The target is a methyl-accepting chemotaxis protein from Comamonas, or possibly one domain of it: MEEVSALVQTMYQSSQQMGQIIATIESIAFQTNILALNASVEAARAGEQGRGFAVVAGEVRALAQRSAQAAGEIRQLIATTSGQIEQSARHMQQASQTIQQVVASVTDVSQLLQDVTTAADAQSQGIAQVNDALHDLDTVTQDNAQLAEVSAQSAHHMDAHAGILRRTLDICRL

The starting design was a 65-residue minibinder: HSLSPESLKKVEKYVKILEDSYSSDEVMQYLILAVLEGELTPEEAFNVLMQIFEKRYLKKKKNNQ

The site spanned two helical stretches of the target. One offered Ile25, Ile28, Leu35 and Ala36, and the other Phe53, Val56, Val60 and Leu63. The binder covered this largely hydrophobic surface with its second and third helices, and its Asp25 formed a salt bridge with the target's Arg66. All structures and binding effects described here were computed, not measured.

Each step altered the binder and was compared with the working design, meaning the best one found up to that point.

## Step 1: E54D

The first substitution shortened Glu54, in the binder's third helix, which rested against the target's Val56. The variant was predicted to bind far more weakly and had no reliable docked structure. Aspartate keeps the charge but has less reach and suits helices less well, either of which may have mattered.

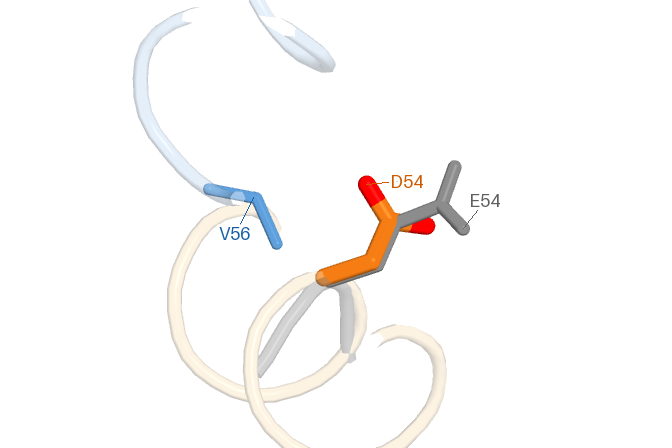
E54D overlaid on the earlier pose near the target's Val56, with the old side chain in gray, the new one in orange and the target in blue. Each close-up shows one of several predicted models, with close polar atoms joined by dashes; the text counts only contacts that most of the models share.

## Step 2: V11I

Val11, in the binder's first helix, had no consistent contact with the target. Isoleucine was predicted to improve binding, and it entered the working design. It made no consistent contact either, so the interface did not explain the gain. The extra carbon may have helped the binder's own packing.

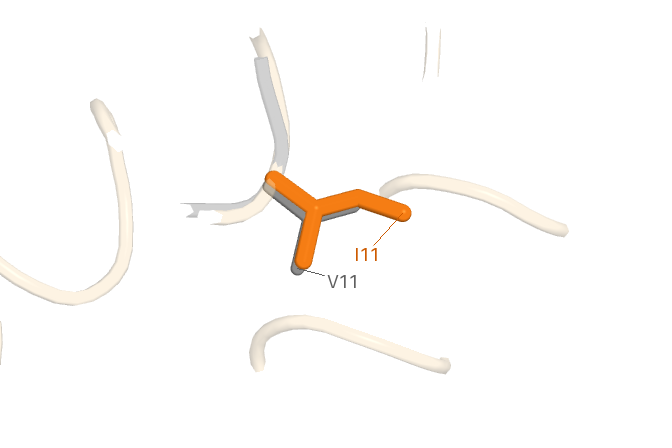
V11I, with no target residue near enough to be drawn.

## Step 3: M50L and F53H

In the binder's third helix, Met50 touched the target's Phe53, Val56, Ala57 and Val60, while the binder's own Phe53 lay against the target's Glu59, Val60 and Leu63. Together, the substitutions were predicted to destabilize the complex severely, leaving its geometry uncertain. A branched leucine might fit poorly where flexible methionine had been, or histidine might be too polar for this patch.

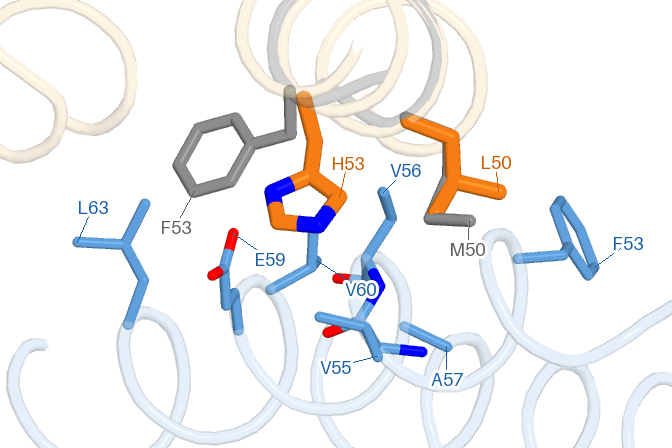
M50L and F53H on the earlier pose, with target residues including Phe53, Val56, Val60 and Leu63.

## Step 4: F53L

This substitution changed only the binder's Phe53, the ring against the target's Glu59, Val60 and Leu63. The design was predicted to bind more tightly, and leucine was kept.

Leu53 held on to Glu59 and Val60 but no longer reached Leu63. Elsewhere, the binder's Ser24, Met28 and Glu54 picked up contacts with the target's Leu63, Ala64 and Val56, respectively. A smaller side chain that was still hydrophobic may have let the helices settle closer.

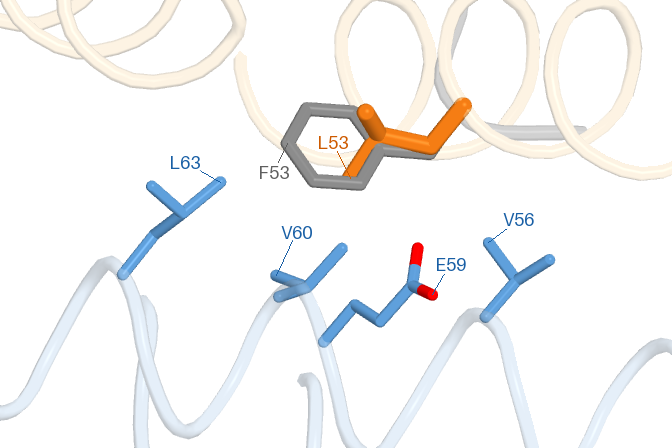
F53L beside the target's Val56, Glu59, Val60 and Leu63.

## Step 5: P42G and L49F

Along the binder's third helix, Pro42 met the target's Gln31, and Leu49 met its Val60 and Leu63. This pair was predicted to be very harmful, and no dependable binding mode emerged. Glycine could have loosened the helix and given up packing, or phenylalanine could have crowded the interface.

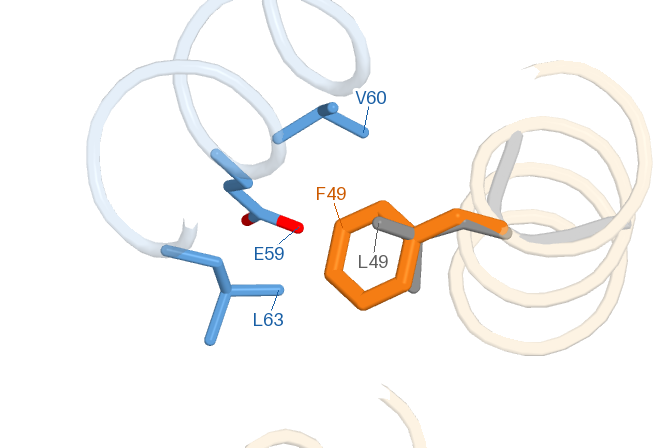
L49F on the earlier pose, facing the target's Glu59, Val60 and Leu63.

## Step 6: E43A

Glu43, also in the binder's third helix, only grazed the target's Leu35. Trimming it to alanine was predicted to impair binding. Ala43 brushed Leu35 just as lightly, so the contacts offered no explanation.

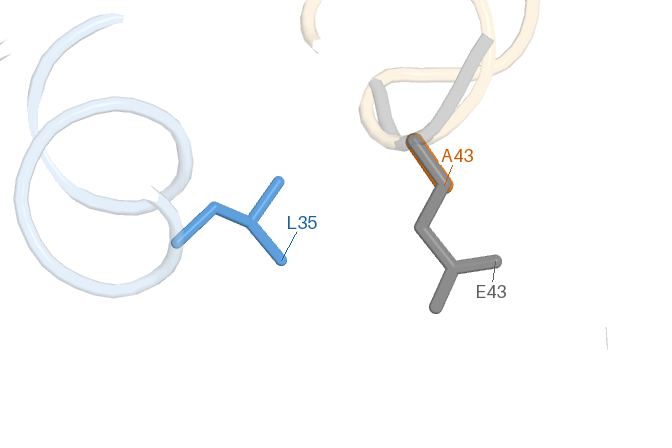
E43A next to the target's Leu35.

## Step 7: E43I

The same glutamate, at the fringe of the target's Leu35, next became isoleucine. The result was predicted to bind more weakly. Ile43 did pack against Leu35, but the binder's Glu54 lost touch with the target's Val56. Since both nonpolar replacements fell short, glutamate's charge or polarity may have been useful at this edge, and it stayed.

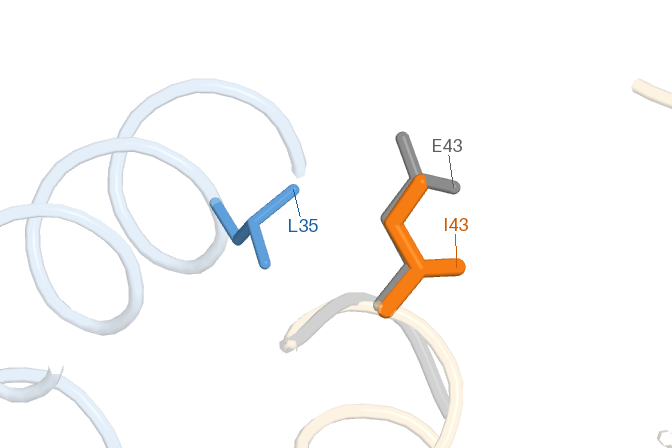
E43I alongside the target's Leu35.

## Step 8: I32Y

From the binder's second helix, Ile32 nestled against the target's Ile25 and Ile28. Tyrosine was predicted to impair binding drastically, and the binder could not be placed with confidence. A long ring with a polar tip probably did not fit the space beside those isoleucines.

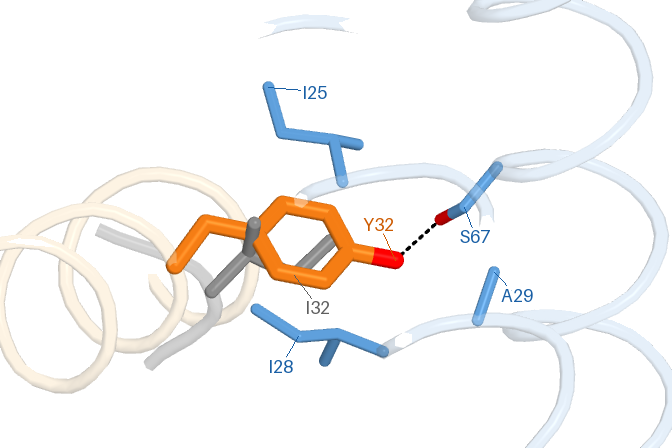
I32Y with the target's Ile25, Ile28, Ala29 and Ser67.

## Step 9: M28T

Met28, in the binder's second helix, reached the target's Thr32, Leu63 and Ala64, linking both stretches of the site. With threonine, the design was predicted to bind much more weakly, and its pose was unresolved. Threonine is short, polar and branched near the backbone, so it probably could not span the same gap.

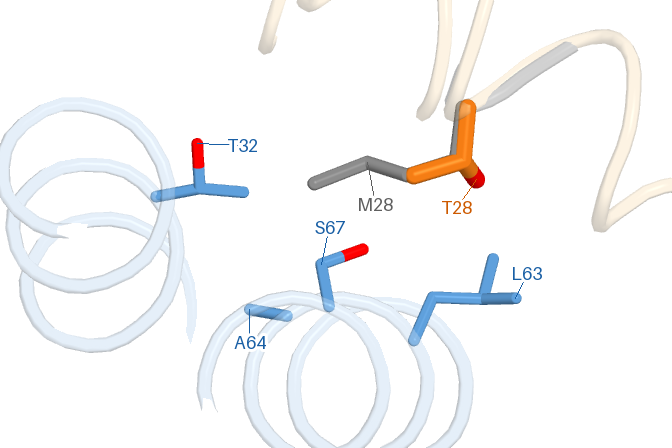
M28T on the earlier pose, among the target's Thr32, Leu63, Ala64 and Ser67.

## Step 10: D25K

This substitution reversed the charge of Asp25, the second-helix residue that paired the binder with the target's Arg66. It was predicted to destabilize the complex greatly, with no trustworthy structure to inspect. The likely cause was that an attraction to arginine had become a repulsion.

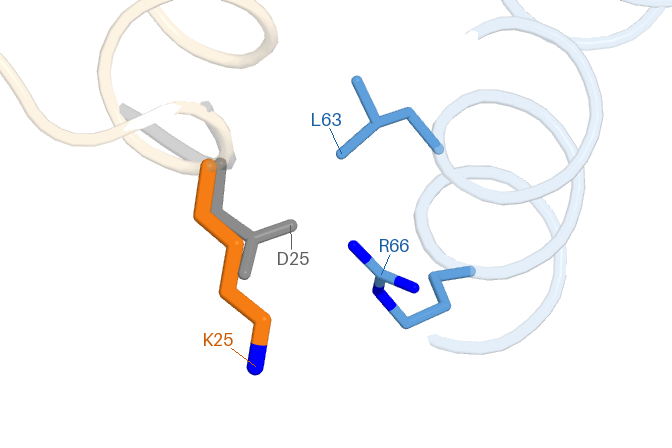
D25K on the earlier pose, near the target's Leu63 and Arg66.

## Step 11: L36R and E43D

The binder's Leu36, in its second helix, leaned on the target's Thr24, while its Glu43 skimmed the target's Leu35. Changing both was predicted to be highly harmful, and the docking became uncertain. Arginine may have brought charge too close to the target's isoleucines, though the shorter acid at position 43 could also have contributed.

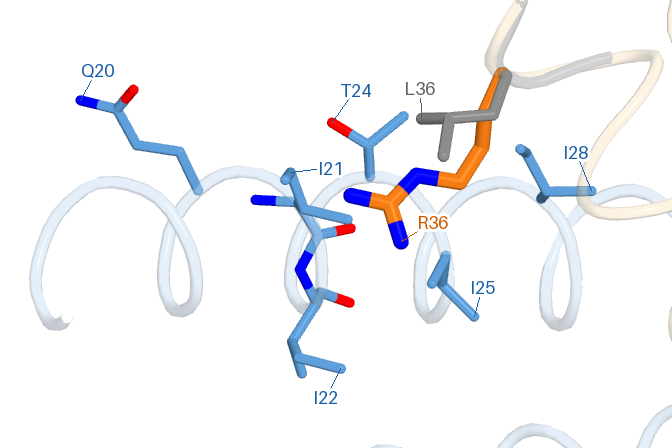
L36R on the earlier pose, with target residues including Ile21, Thr24, Ile25 and Ile28.

## Step 12: Q29W and P42V

Gln29, in the binder's second helix, had no lasting contact with the target, and Pro42 touched the target's Gln31. The two substitutions were predicted to stabilize the complex, and both joined the working design.

Trp29 packed against the target's Ile25 and Ser67, while Val42 kept Gln31 and added the target's Ile28. The binder's Met28 also gained the target's Ser67, although its Glu54 drew away from the target's Val56. Covering more hydrophobic surface probably helped, but neither substitution was tried alone, so the credit could not be divided.

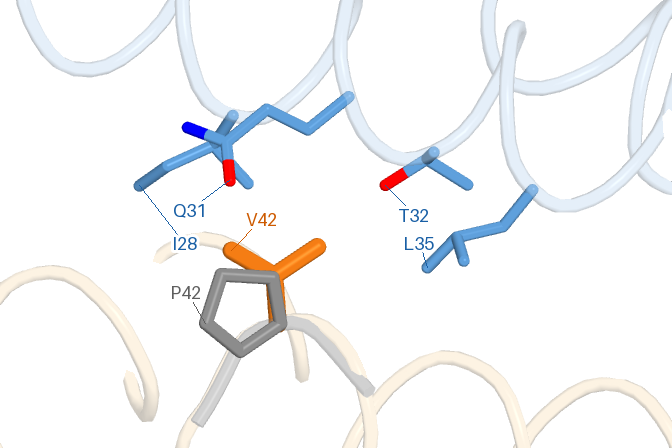
P42V beside the target's Ile28, Gln31, Thr32 and Leu35.

## Step 13: D25K and Y57W

By now the binder's Asp25 touched the target's Leu63 as well as pairing with Arg66. Its Tyr57, in the third helix, covered the target's Gly52, Val55 and Val56. The double substitution was predicted to weaken binding sharply and gave no convincing pose. D25K alone had already carried a large penalty, so little could be learned about tryptophan.

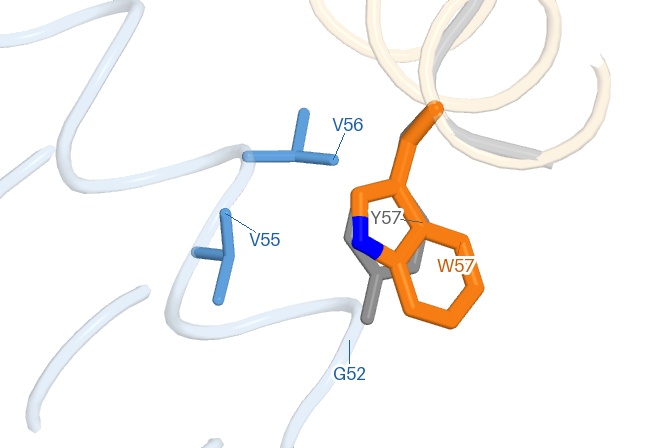
Y57W on the earlier pose, over the target's Gly52, Val55 and Val56.

## Step 14: D25N and F46H

Here the binder's Asp25, partner of the target's Arg66, changed along with its third-helix Phe46, which sat against the target's Leu35, Ala36 and Val60. Binding was predicted to be much weaker, and the arrangement of the chains was unclear. Asparagine cannot form a salt bridge, and histidine puts polar atoms into a greasy patch. Either could have been responsible.

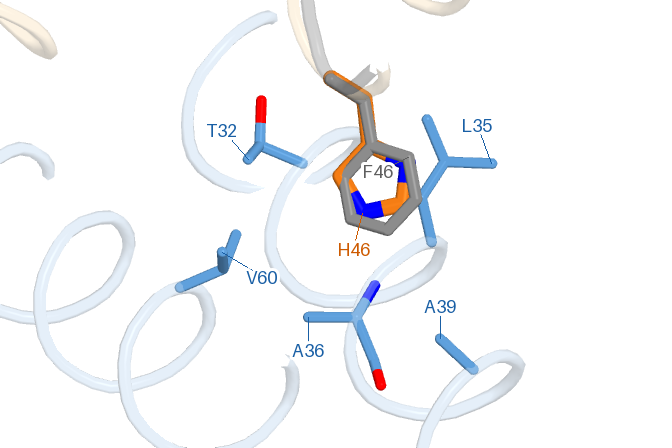
F46H on the earlier pose, with target residues including Leu35, Ala36 and Val60.

## Step 15: M28L and M50G

Both of the binder's interface methionines were replaced. Met28 contacted the target's Thr32, Leu63, Ala64 and Ser67, and Met50 its Phe53, Val56, Ala57 and Val60. The pair was predicted to destabilize the complex heavily, and no credible pose remained. Glycine probably left a hole and weakened the helix, while leucine may have lacked methionine's reach.

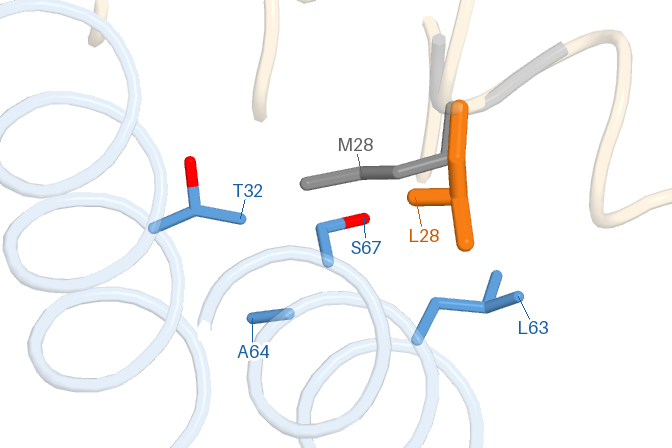
M28L on the earlier pose, facing the target's Thr32, Leu63, Ala64 and Ser67.

## Step 16: Y57F

This substitution removed the hydroxyl from the binder's Tyr57, which lay over the target's Gly52, Val55 and Val56. It was predicted to be harmless but no real gain, so tyrosine stayed. Phe57 touched the same residues, suggesting that the ring did the work.

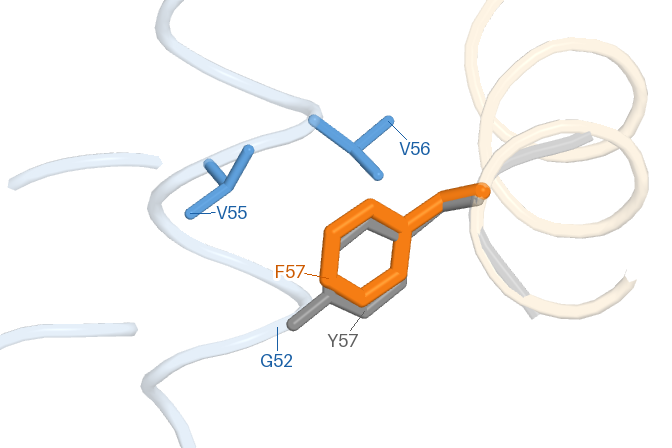
Y57F over the target's Gly52, Val55 and Val56.

## Step 17: E54M

At this point the binder's Glu54 made only glancing contact with the target's Val56. Methionine was predicted to leave binding about the same and was not adopted. Met54 packed against the target's Gly52, Phe53 and Val56, but the binder's Leu53 lost the target's Glu59, perhaps offsetting the gain. Set beside E54D, this suggested that length or helix preference mattered more here than charge.

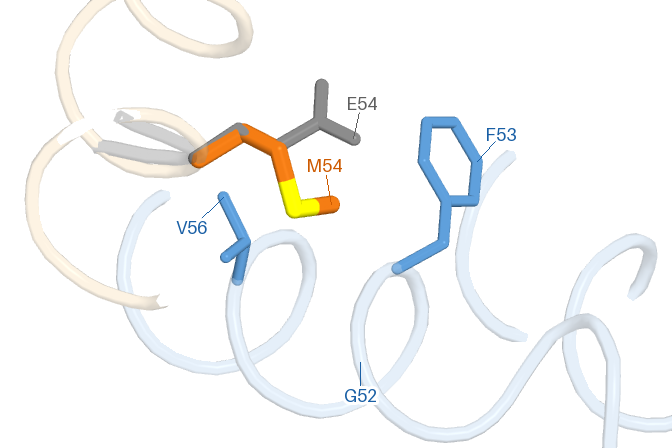
E54M with the target's Gly52, Phe53 and Val56.

## Step 18: F46L and L53N

The binder's Phe46 rested on the target's Leu35, Ala36 and Val60, and its Leu53 on the target's Glu59 and Val60. Replacing both was predicted to impair binding severely, with no well-defined complex. Leucine may have underfilled the ring's space, or asparagine may have been too polar beside Val60.

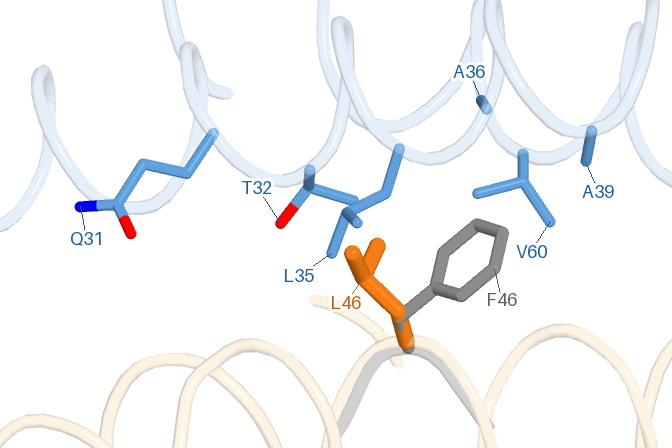
F46L on the earlier pose, among target residues including Leu35, Ala36, Ala39 and Val60.

## What the target wants

The best design came from step 12 and carried V11I, Q29W, P42V and F53L. It was predicted to bind far more tightly than the starting design, with a confidently modelled interface.

Its sequence was: HSLSPESLKKIEKYVKILEDSYSSDEVMWYLILAVLEGELTVEEAFNVLMQILEKRYLKKKKNNQ

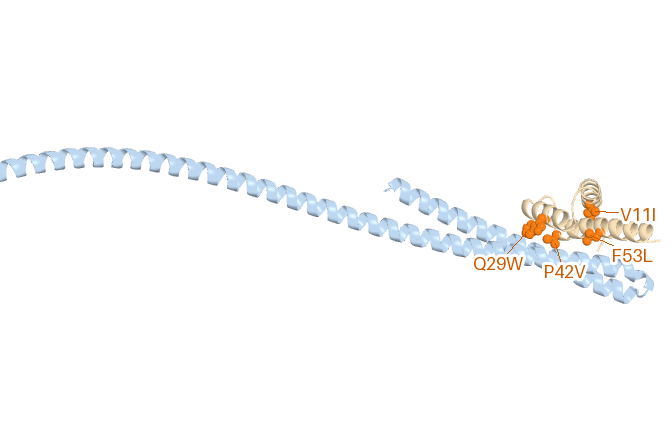
The final complex, with the target in pale blue, the binder in pale orange and the side chains that differ from the start as orange spheres.

The predictions favor a closely fitted hydrophobic face with an acid at binder position 25, opposite the target's Arg66. On the binder's second helix, that means a long, flexible Met28 between the target's Thr32 and Leu63, and aliphatic Ile32, Val35 and Leu36 along the target's run of isoleucines. Trp29 and Val42 were favored as a pair, extending the cover over the target's Ile25 and Ile28.

On the binder's third helix, Phe46, Leu49, Met50 and Leu53 surround the target's Val60. The predictions favor leucine over phenylalanine at position 53, while the other three were only changed in pairs, so their individual needs are less certain. Position 57 accepts tyrosine or phenylalanine, position 54 accepts glutamate or methionine, and position 43 does best with glutamate. Away from the interface, isoleucine is preferred to valine at position 11.

The predictions argue against lysine at binder position 25, threonine at 28, tyrosine at 32 and aspartate at 54. Paired substitutions that brought glycine or polar groups into the hydrophobic face also fared badly. Extra contacts alone, as at positions 43 and 54, were not enough to improve predicted binding.